An aspartate in an acidic loop stands out on the target, a SinR family protein from Alphaproteobacteria: both chains of the starting antibody Fv reach toward it. Nearby helices add a mix of nonpolar and charged side chains.

Target sequence: MSYMIGYDLNREGENYSKKDAALRKHIKEKYPTYWAHLDSTFIVVTDLSAKQIRDDLLPFIDDNDELLVAKLSGEGAWRGFSESGSKWLKDHL

Starting Fv: VH: EVQLVESGGGLVQPGGSLRLSCAASGFTSNQYNSHWVRQAPGKGLEWVAGIKPVIDITYYADSVKGRFTISADTSKNTAYLQMNSLRAEDTAVYYCARNLLTRGFGLDYWGQGTLVTVSS VL: DIQMTQSPSSLSASVGDRVTITCRASQDIRDYLAWYQQKPGKAPKLLISWANKLQSGVPSRFSGSGSGTDFTLTISSLQPEDFATYYCQQGYDSRRTFGQGTKVEIK

The predicted pose of the binder on its target:
Amino acid sequence: MSYMIGYDLNREGENYSKKDAALRKHIKEKYPTYWAHLDSTFIVVTDLSAKQIRDDLLPFIDDNDELLVAKLSGEGAWRGFSESGSKWLKDHL
Amino acid sequence: EVQLVESGGGLVQPGGSLRLSCAASGFTSNQYNSHWVRQAPGKGLEWVAGIKPVIDITYYADSVKGRFTISADTSKNTAYLQMNSLRAEDTAVYYCARNLLTRGFGLDYWGQGTLVTVSS
Amino acid sequence: DIQMTQSPSSLSASVGDRVTITCRASQDIRDYLAWYQQKPGKAPKLLISWANKLQSGVPSRFSGSGSGTDFTLTISSLQPEDFATYYCQQGYDSRRTFGQGTKVEIK
Repeated sequence: MSYMIGYDLNREGENYSKKDAALRKHIKEKYPTYWAHLDSTFIVVTDLSAKQIRDDLLPFIDDNDELLVAKLSGEGAWRGFSESGSKWLKDHL
Repeated sequence: EVQLVESGGGLVQPGGSLRLSCAASGFTSNQYNSHWVRQAPGKGLEWVAGIKPVIDITYYADSVKGRFTISADTSKNTAYLQMNSLRAEDTAVYYCARNLLTRGFGLDYWGQGTLVTVSS
Repeated sequence: DIQMTQSPSSLSASVGDRVTITCRASQDIRDYLAWYQQKPGKAPKLLISWANKLQSGVPSRFSGSGSGTDFTLTISSLQPEDFATYYCQQGYDSRRTFGQGTKVEIK
């Protein structure tokens, strides 16, 4: 199943870069079938639920950061991505 | 059963050092952030420090920054507060606390506190 | 640093009274406000988070309201076990700050 992961990290101090890097690294390692062609956005393919994905990501963000995980229905439209980015969406949406 | 137990409090001279420990039981260590909150005799609560142990990010109150260090050992489910260059105004009961990440920022769990007295 | 100011610093009330405690933040903190109860010699206890969400096991006579900068804790009918000190705390910043406390005493 395909899920969109969106996040908004607090940009205070030097912690932003460390949080962002750790979060992105974890998503890529945990969800190897992923799409990452927008800022602060991933699409992942997994058997986990939206709640399980959220709980997996919470250790990587602050209590004042924002996180959304939503299951995708399979319908999508897009513009401006590479051929490989677009093919990924066609194959997994 | 969920518990937090502080240890390491005691009497120390000004300029001295002390290390507090907060041992947790009944927790999954990566689902919480850990905090220290202190309360001077007859005074209110003062948040001191916090840690996100999975990514080792720490935060400090201005009153202790540069003197205190929070750390965590997730394999032992334990948080620590290293207190250096202690002053009389650091005299307080020190509570450890944890927030449950799924519930947000509120401090859901508290230990019973350990007394630190900084006096000649 | 986000400053939290509680009012009043203390109050006297009788069992059955409606008690209102206010908390004001030095900046907009949305709904990132928690309330705690502390009895002498005990650790604080979380009552309310997200301005108005009662924690499990907290009696329904406790309620919270507000957003932005102005927040209120209300006890609709004060009980003997409610004589305690109450603290607000913001979580909008990772560095939490508490209000100075409001002591509720028996009249």

All structures and shifts in binding here come from computation, not experiment. H: and L: mark the binder's heavy and light chains, and unprefixed residues, such as that aspartate, D63, are the target's. Numbering is sequential along each chain. Each round mutates the baseline, the best design so far.

## Round 1: H:59, L:30, L:91

What does H:Y59F + L:R30T + L:G91E do? Predicted affinity is much lower. The mutations remove the CDR-H2 hydroxyl that hydrogen-bonds to D62 and the CDR-L1 charge that pairs with E66, while adding an acid near the acidic loop. Any of these could hurt, but the modelled complex is too uncertain to show new contacts.

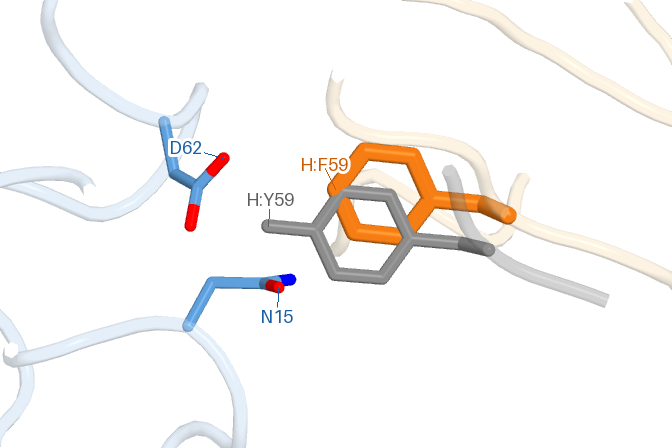
H:Y59F beside N15 and D62, with the old side chain gray, the new one orange and target residues blue. The close-ups each come from a single predicted structure, whose polar contacts are dashed; the text goes by what most predictions agree on, which may be fewer bonds.

## Round 2: H:31, H:52, H:102

How does H:Q31K + H:K52R + H:T102V fare? It lowers predicted affinity. In CDR-H2, H:R52 keeps lysine's hydrogen bond to the I61 backbone and adds a salt bridge to D62. H:V102 still rests on L58, and H:K31 stays peripheral, so the contacts leave the decline unexplained.

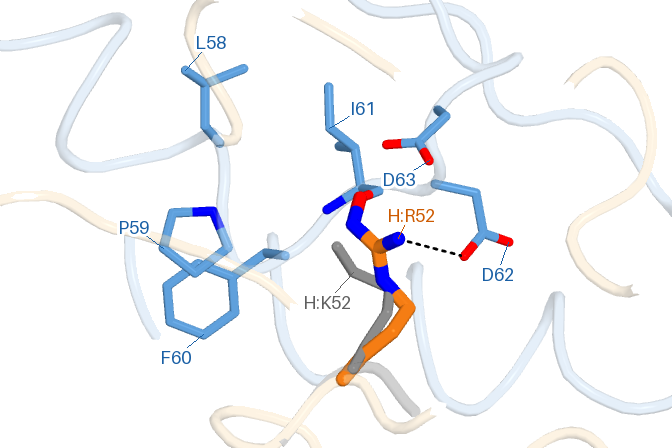
H:K52R with the target stretch from L58 to D63.

## Round 3: H:31, L:94

What follows from H:Q31L + L:S94N? Predicted affinity is higher, and both mutations enter the baseline. In CDR-H1, leucine settles against D55 and P59, which glutamine only grazed; proline's ring is a natural nonpolar partner. In CDR-L3, asparagine reaches farther than serine, hydrogen-bonding to D62, N64 and the D63 backbone. Either mutation could supply the gain.

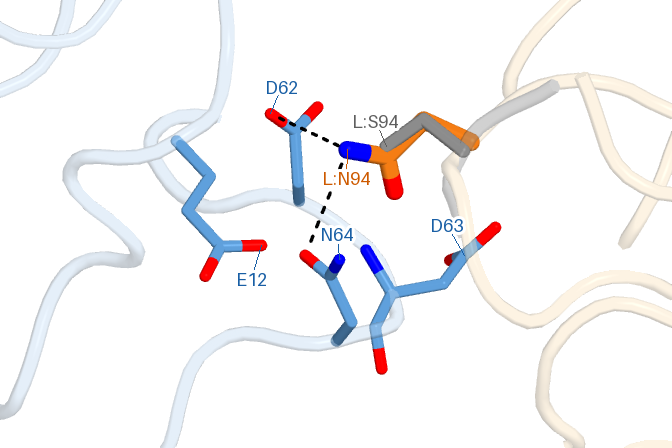
L:S94N among E12, D62, D63 and N64.

## Round 4: H:99, L:32, L:96

Where does H:N99Q + L:Y32H + L:R96K lead? To higher predicted affinity, so all three are carried forward. In CDR-H3, the longer H:Q99 hydrogen-bonds to D63, which asparagine only brushes in the previous baseline. L:H32 trades tyrosine's contact with N64 for a bond to the D63 backbone, and L:K96 preserves the D63 salt bridge. Together they seem to satisfy this aspartate more fully.

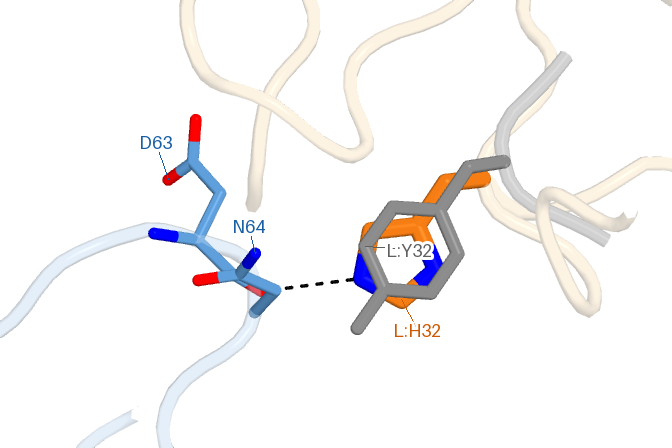
L:Y32H next to D63 and N64.

## Round 5: H:55, L:30

What happens with H:I55E + L:R30H? Predicted affinity falls steeply. In CDR-H2, H:E55 keeps the backbone bond to K18 and the contact with A22 but leaves F60, whose ring is a poor partner for a carboxylate. L:H30, shorter than arginine and mostly neutral, gives up the E66 salt bridge.

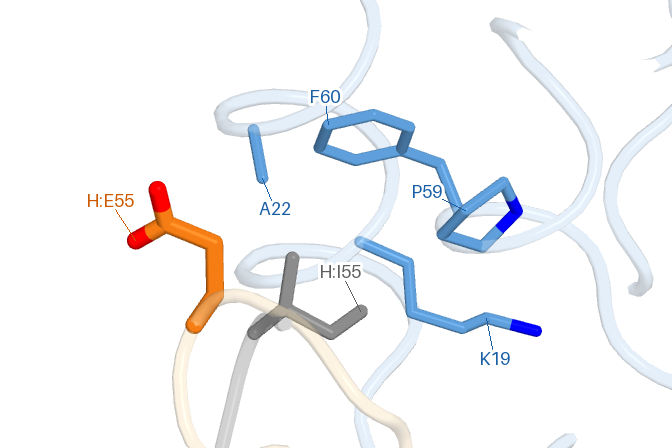
H:I55E with K19, A22, P59 and F60.

## Round 6: H:30, H:55, H:59

How does H:N30S + H:I55L + H:Y59R compare? Predicted affinity is essentially unchanged, and the baseline stays. H:L55 still covers F60 while shifting from A22 to K19, and H:R59 replaces the hydrogen bond to D62 with a salt bridge. H:S30 remains at the margin. Each position plausibly keeps its role.

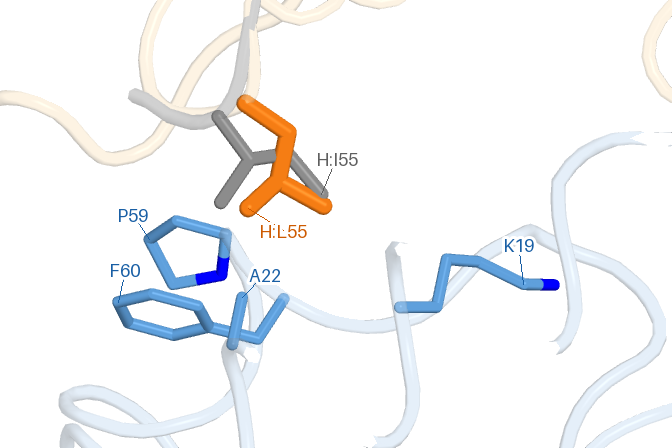
H:I55L near K19, A22 and F60.

## Round 7: H:57, H:105, L:92

What comes of H:I57P + H:F105D + L:Y92I? The result is far lower predicted affinity. H:I57 lies along N15, K18 and K19, whereas proline merely skims N15. The backbone bonds from H:I55 and H:D56 to K18 also vanish, perhaps because proline reshapes CDR-H2. H:D105 puts negative charge beside D63, and L:I92 holds N64 through its backbone alone.

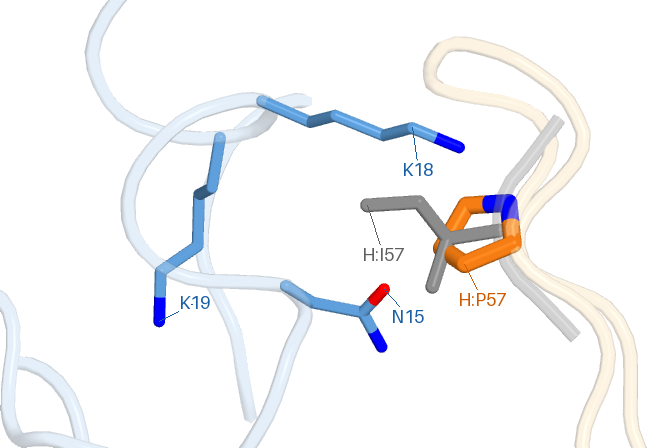
H:I57P alongside N15, K18 and K19.

## Round 8: H:30, H:57, H:104

And H:N30F + H:I57D + H:G104R? Predicted affinity drops sharply. H:D57 exchanges isoleucine's packing for a hydrogen bond to N15 and a salt bridge to K18, but sits near the like-charged D62, which loses its bond to H:Y59. Repulsion and lost packing may outweigh the new bonds. H:F30 and H:R104 hardly meet the target.

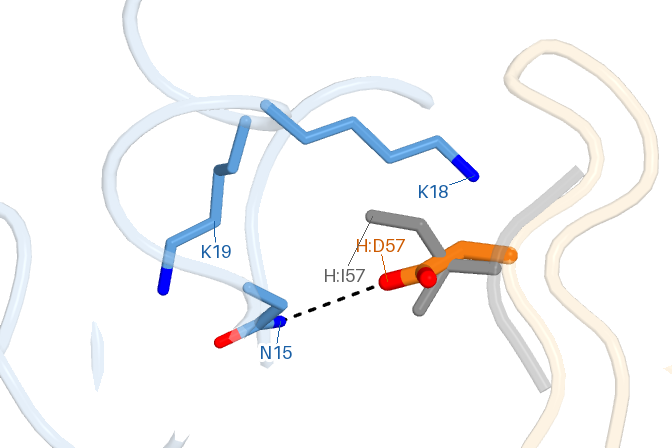
H:I57D with N15, K18 and K19.

## Round 9: H:55, H:59, H:101

What is the effect of H:I55V + H:Y59G + H:L101Y? Predicted affinity ends up much lower. The smaller H:V55 reaches F60 but loses A22 and the backbone bond to K18, and H:G59 has no side chain to offer D62. H:Y101 covers L58 and P59 as leucine does, making the CDR-H2 losses the more visible suspects.

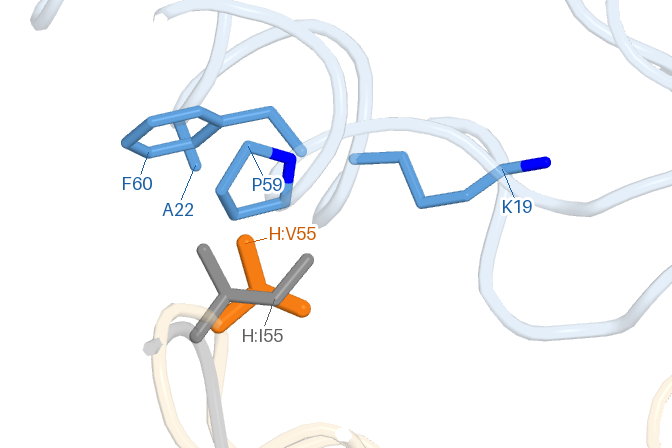
H:I55V beside A22, P59 and F60.

## Round 10: H:55, L:30, L:91

How does H:I55F + L:R30G + L:G91F turn out? It lowers predicted affinity greatly. H:F55 spreads over A22, P59 and F60, yet its backbone bond to K18 goes, and H:V54 slips off F60. The ring may be too bulky here. L:G30 cannot pair with E66, and L:F91 makes only glancing contact with D63.

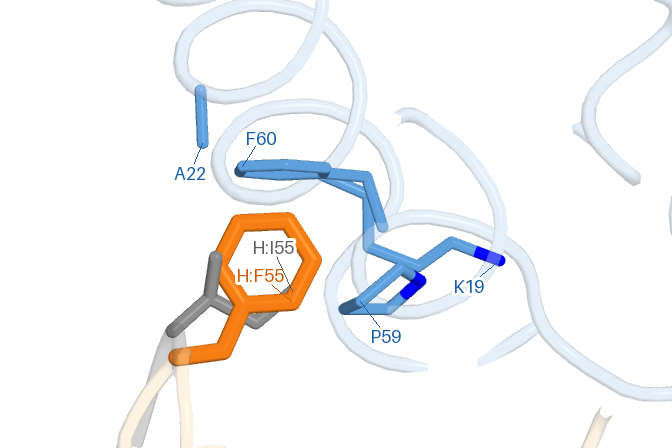
H:I55F among K19, A22, P59 and F60.

## Round 11: H:54, H:57, H:101

What about H:V54I + H:I57Y + H:L101I? Predicted affinity is lower. H:I54 keeps P59 but loses F60, and H:Y57 fails to reproduce isoleucine's close fit against the helix. Neighboring hydrogen bonds to K18 and D62 disappear, suggesting that the larger side chains displace CDR-H2. H:I101 retains L58 and P59.

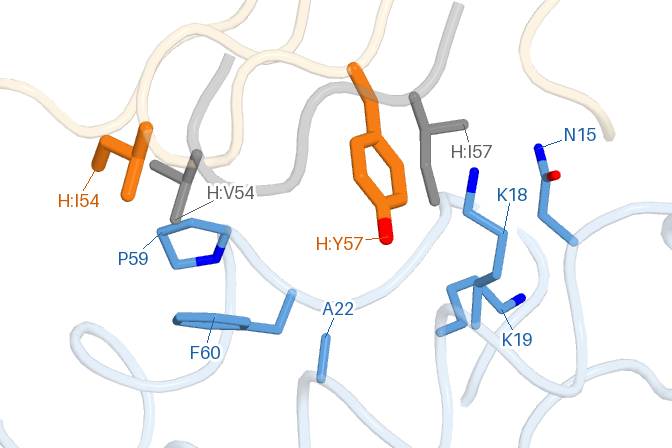
H:I57Y + H:V54I with N15, K18, K19, P59 and F60.

## Round 12: H:100, L:93, L:94

What does H:L100I + L:D93H + L:N94S bring? Predicted affinity rises, making this the baseline. The contacts offer little explanation: restoring L:S94 surrenders hydrogen bonds to D62 and D63, H:I100 has no lasting target contact, and L:H93 only grazes N64. L:H32 does gain packing against D63, and shedding a negative charge near an acidic surface may help.

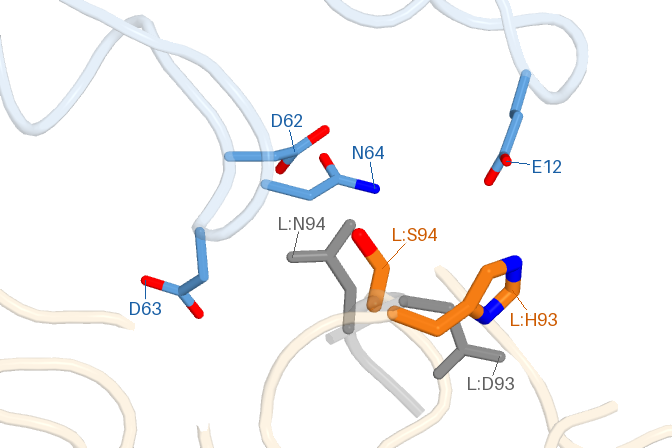
L:N94S + L:D93H near E12, D62, D63 and N64.

## Round 13: H:59, L:92, L:96

Which way does H:Y59S + L:Y92I + L:K96R go? Toward lower predicted affinity. H:S59 no longer reaches D62, and L:I92 loses both tyrosine's packing and its backbone bond with N64. Since L:R96 maintains the D63 salt bridge, those losses are the likelier cause.

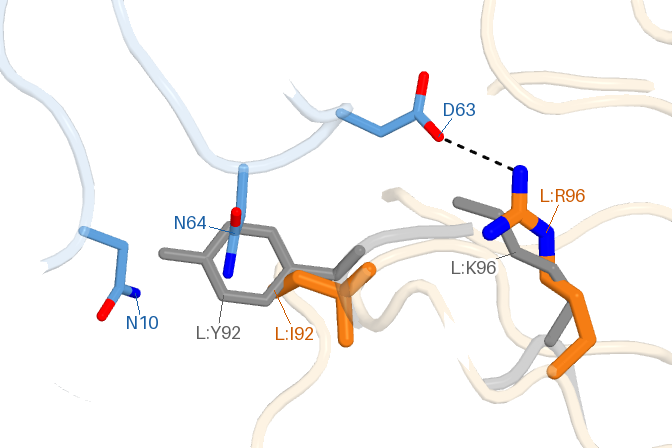
L:Y92I + L:K96R beside N10, D63 and N64.

## Round 14: H:31, H:101, L:94

What results from H:L31M + H:L101A + L:S94N? Predicted affinity is far lower. H:A101 keeps P59 but falls short of L58, possibly leaving a gap under CDR-H3. H:M31 shifts from D55 to the target's D56, and H:I55 loses its backbone bond to K18. L:N94 regains a hydrogen bond to D62 without rescuing the combination.

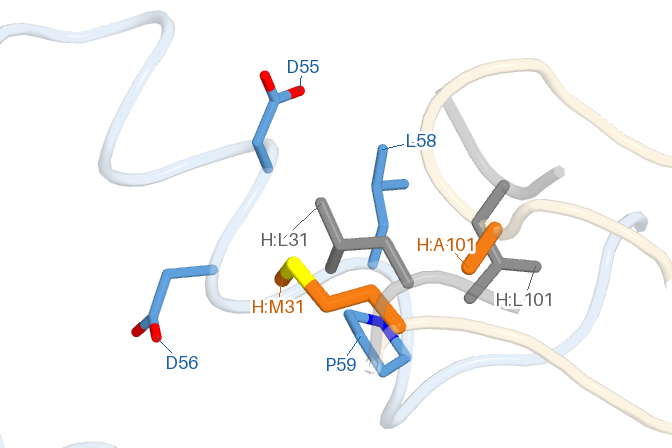
H:L31M + H:L101A with the target's D55, D56, L58 and P59.

## Round 15: L:94, L:96

How does the design respond to L:S94F + L:K96W? Its predicted affinity declines. Tryptophan has no positive charge to replace the salt bridge from L:K96 to D63, and L:F94 finds no stable partner where serine brushed D62. These CDR-L3 aromatics appear ill matched to the acidic loop.

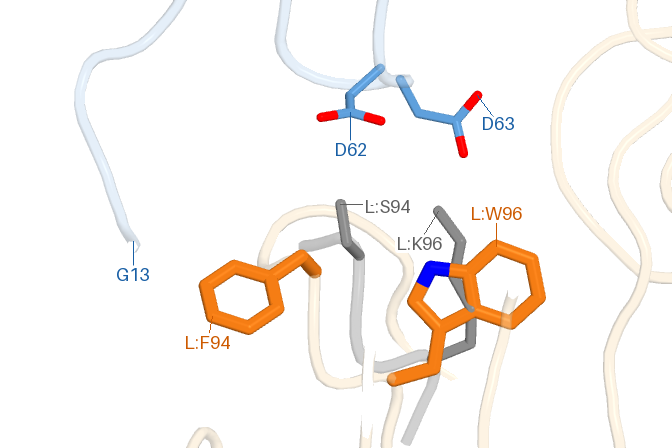
L:K96W + L:S94F near G13, D62 and D63.

## Round 16: H:55, L:30, L:32

What changes with H:I55M + L:R30Y + L:H32K? Predicted affinity comes out lower. H:M55 preserves isoleucine's contacts and adds K19, so suspicion falls on CDR-L1. There L:Y30 abandons E66, and L:K32 keeps the bond to the D63 backbone without histidine's packing. L:Y92 also loses its backbone bond to N64.

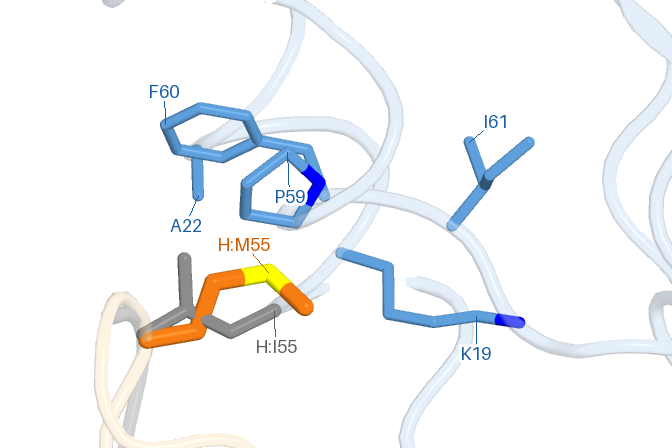
H:I55M with K19, A22, F60 and I61.

## Round 17: H:52, L:92

What does H:K52R + L:Y92V yield? Much lower predicted affinity. H:R52 adds a salt bridge to D62 and a bond to the L58 backbone, but L:V92 largely lets go of N64. Packing also lapses between H:I55 and A22, and between L:H32 and D63. As in round 2, arginine's extra contacts accompany a decline, though neither round isolates it.

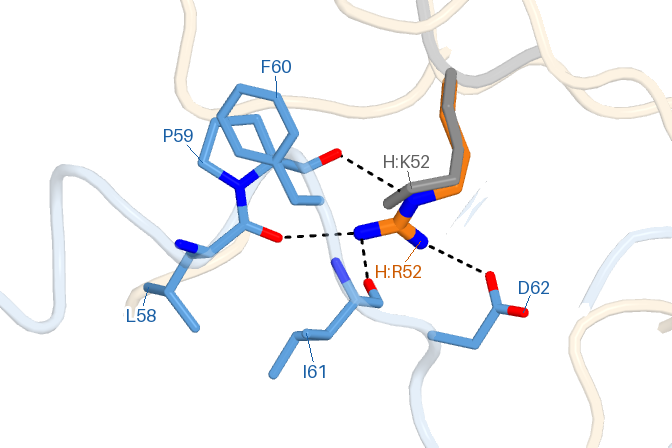
H:K52R along the target stretch from L58 to D62.

## The resulting design

The round 12 baseline is the best overall, with a confidently modelled interface and far higher predicted affinity than the start. It carries H:Q31L + H:N99Q + H:L100I + L:Y32H + L:D93H + L:R96K.

Final Fv: VH: EVQLVESGGGLVQPGGSLRLSCAASGFTSNLYNSHWVRQAPGKGLEWVAGIKPVIDITYYADSVKGRFTISADTSKNTAYLQMNSLRAEDTAVYYCARQILTRGFGLDYWGQGTLVTVSS VL: DIQMTQSPSSLSASVGDRVTITCRASQDIRDHLAWYQQKPGKAPKLLISWANKLQSGVPSRFSGSGSGTDFTLTISSLQPEDFATYYCQQGYHSRKTFGQGTKVEIK

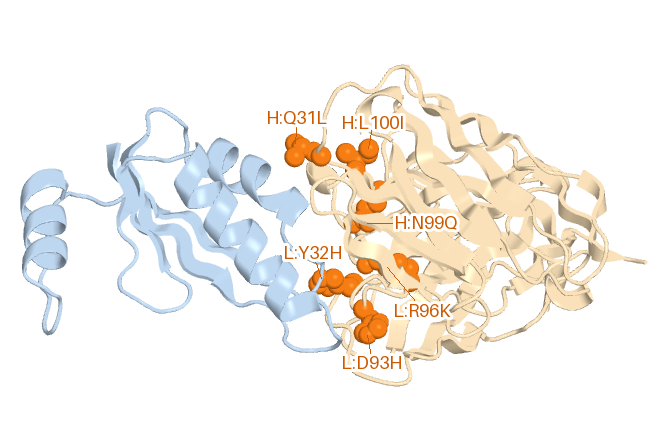
The final complex, with the target pale blue, the binder pale orange and side chains that differ from the start as orange spheres.

## What this target wants

At the acidic loop, the predictions favor hydrogen-bond donors and well-placed positive charge: glutamine at H:99, histidine at L:32 and lysine or arginine at L:96 around D63, with H:F105 alongside. They also favor lysine at H:52 for the target backbone, tyrosine or arginine at H:59 for D62, tyrosine at L:92 for N64, and arginine at L:30 for nearby E66.

On the helices, they favor aliphatic side chains of fitting size: leucines at H:31 and H:101 around P59, valine at H:54 and isoleucine or leucine at H:55 on F60, and isoleucine at H:57, with the CDR-H2 backbone bonded to K18.

Because mutations come in groups, these preferences are inferences. The predictions argue against acids facing F60, D62 or D63, proline or added aromatic bulk at the tip of CDR-H2, and trimming H:59, H:101 or L:92. Extra polar contacts alone do not ensure higher predicted affinity.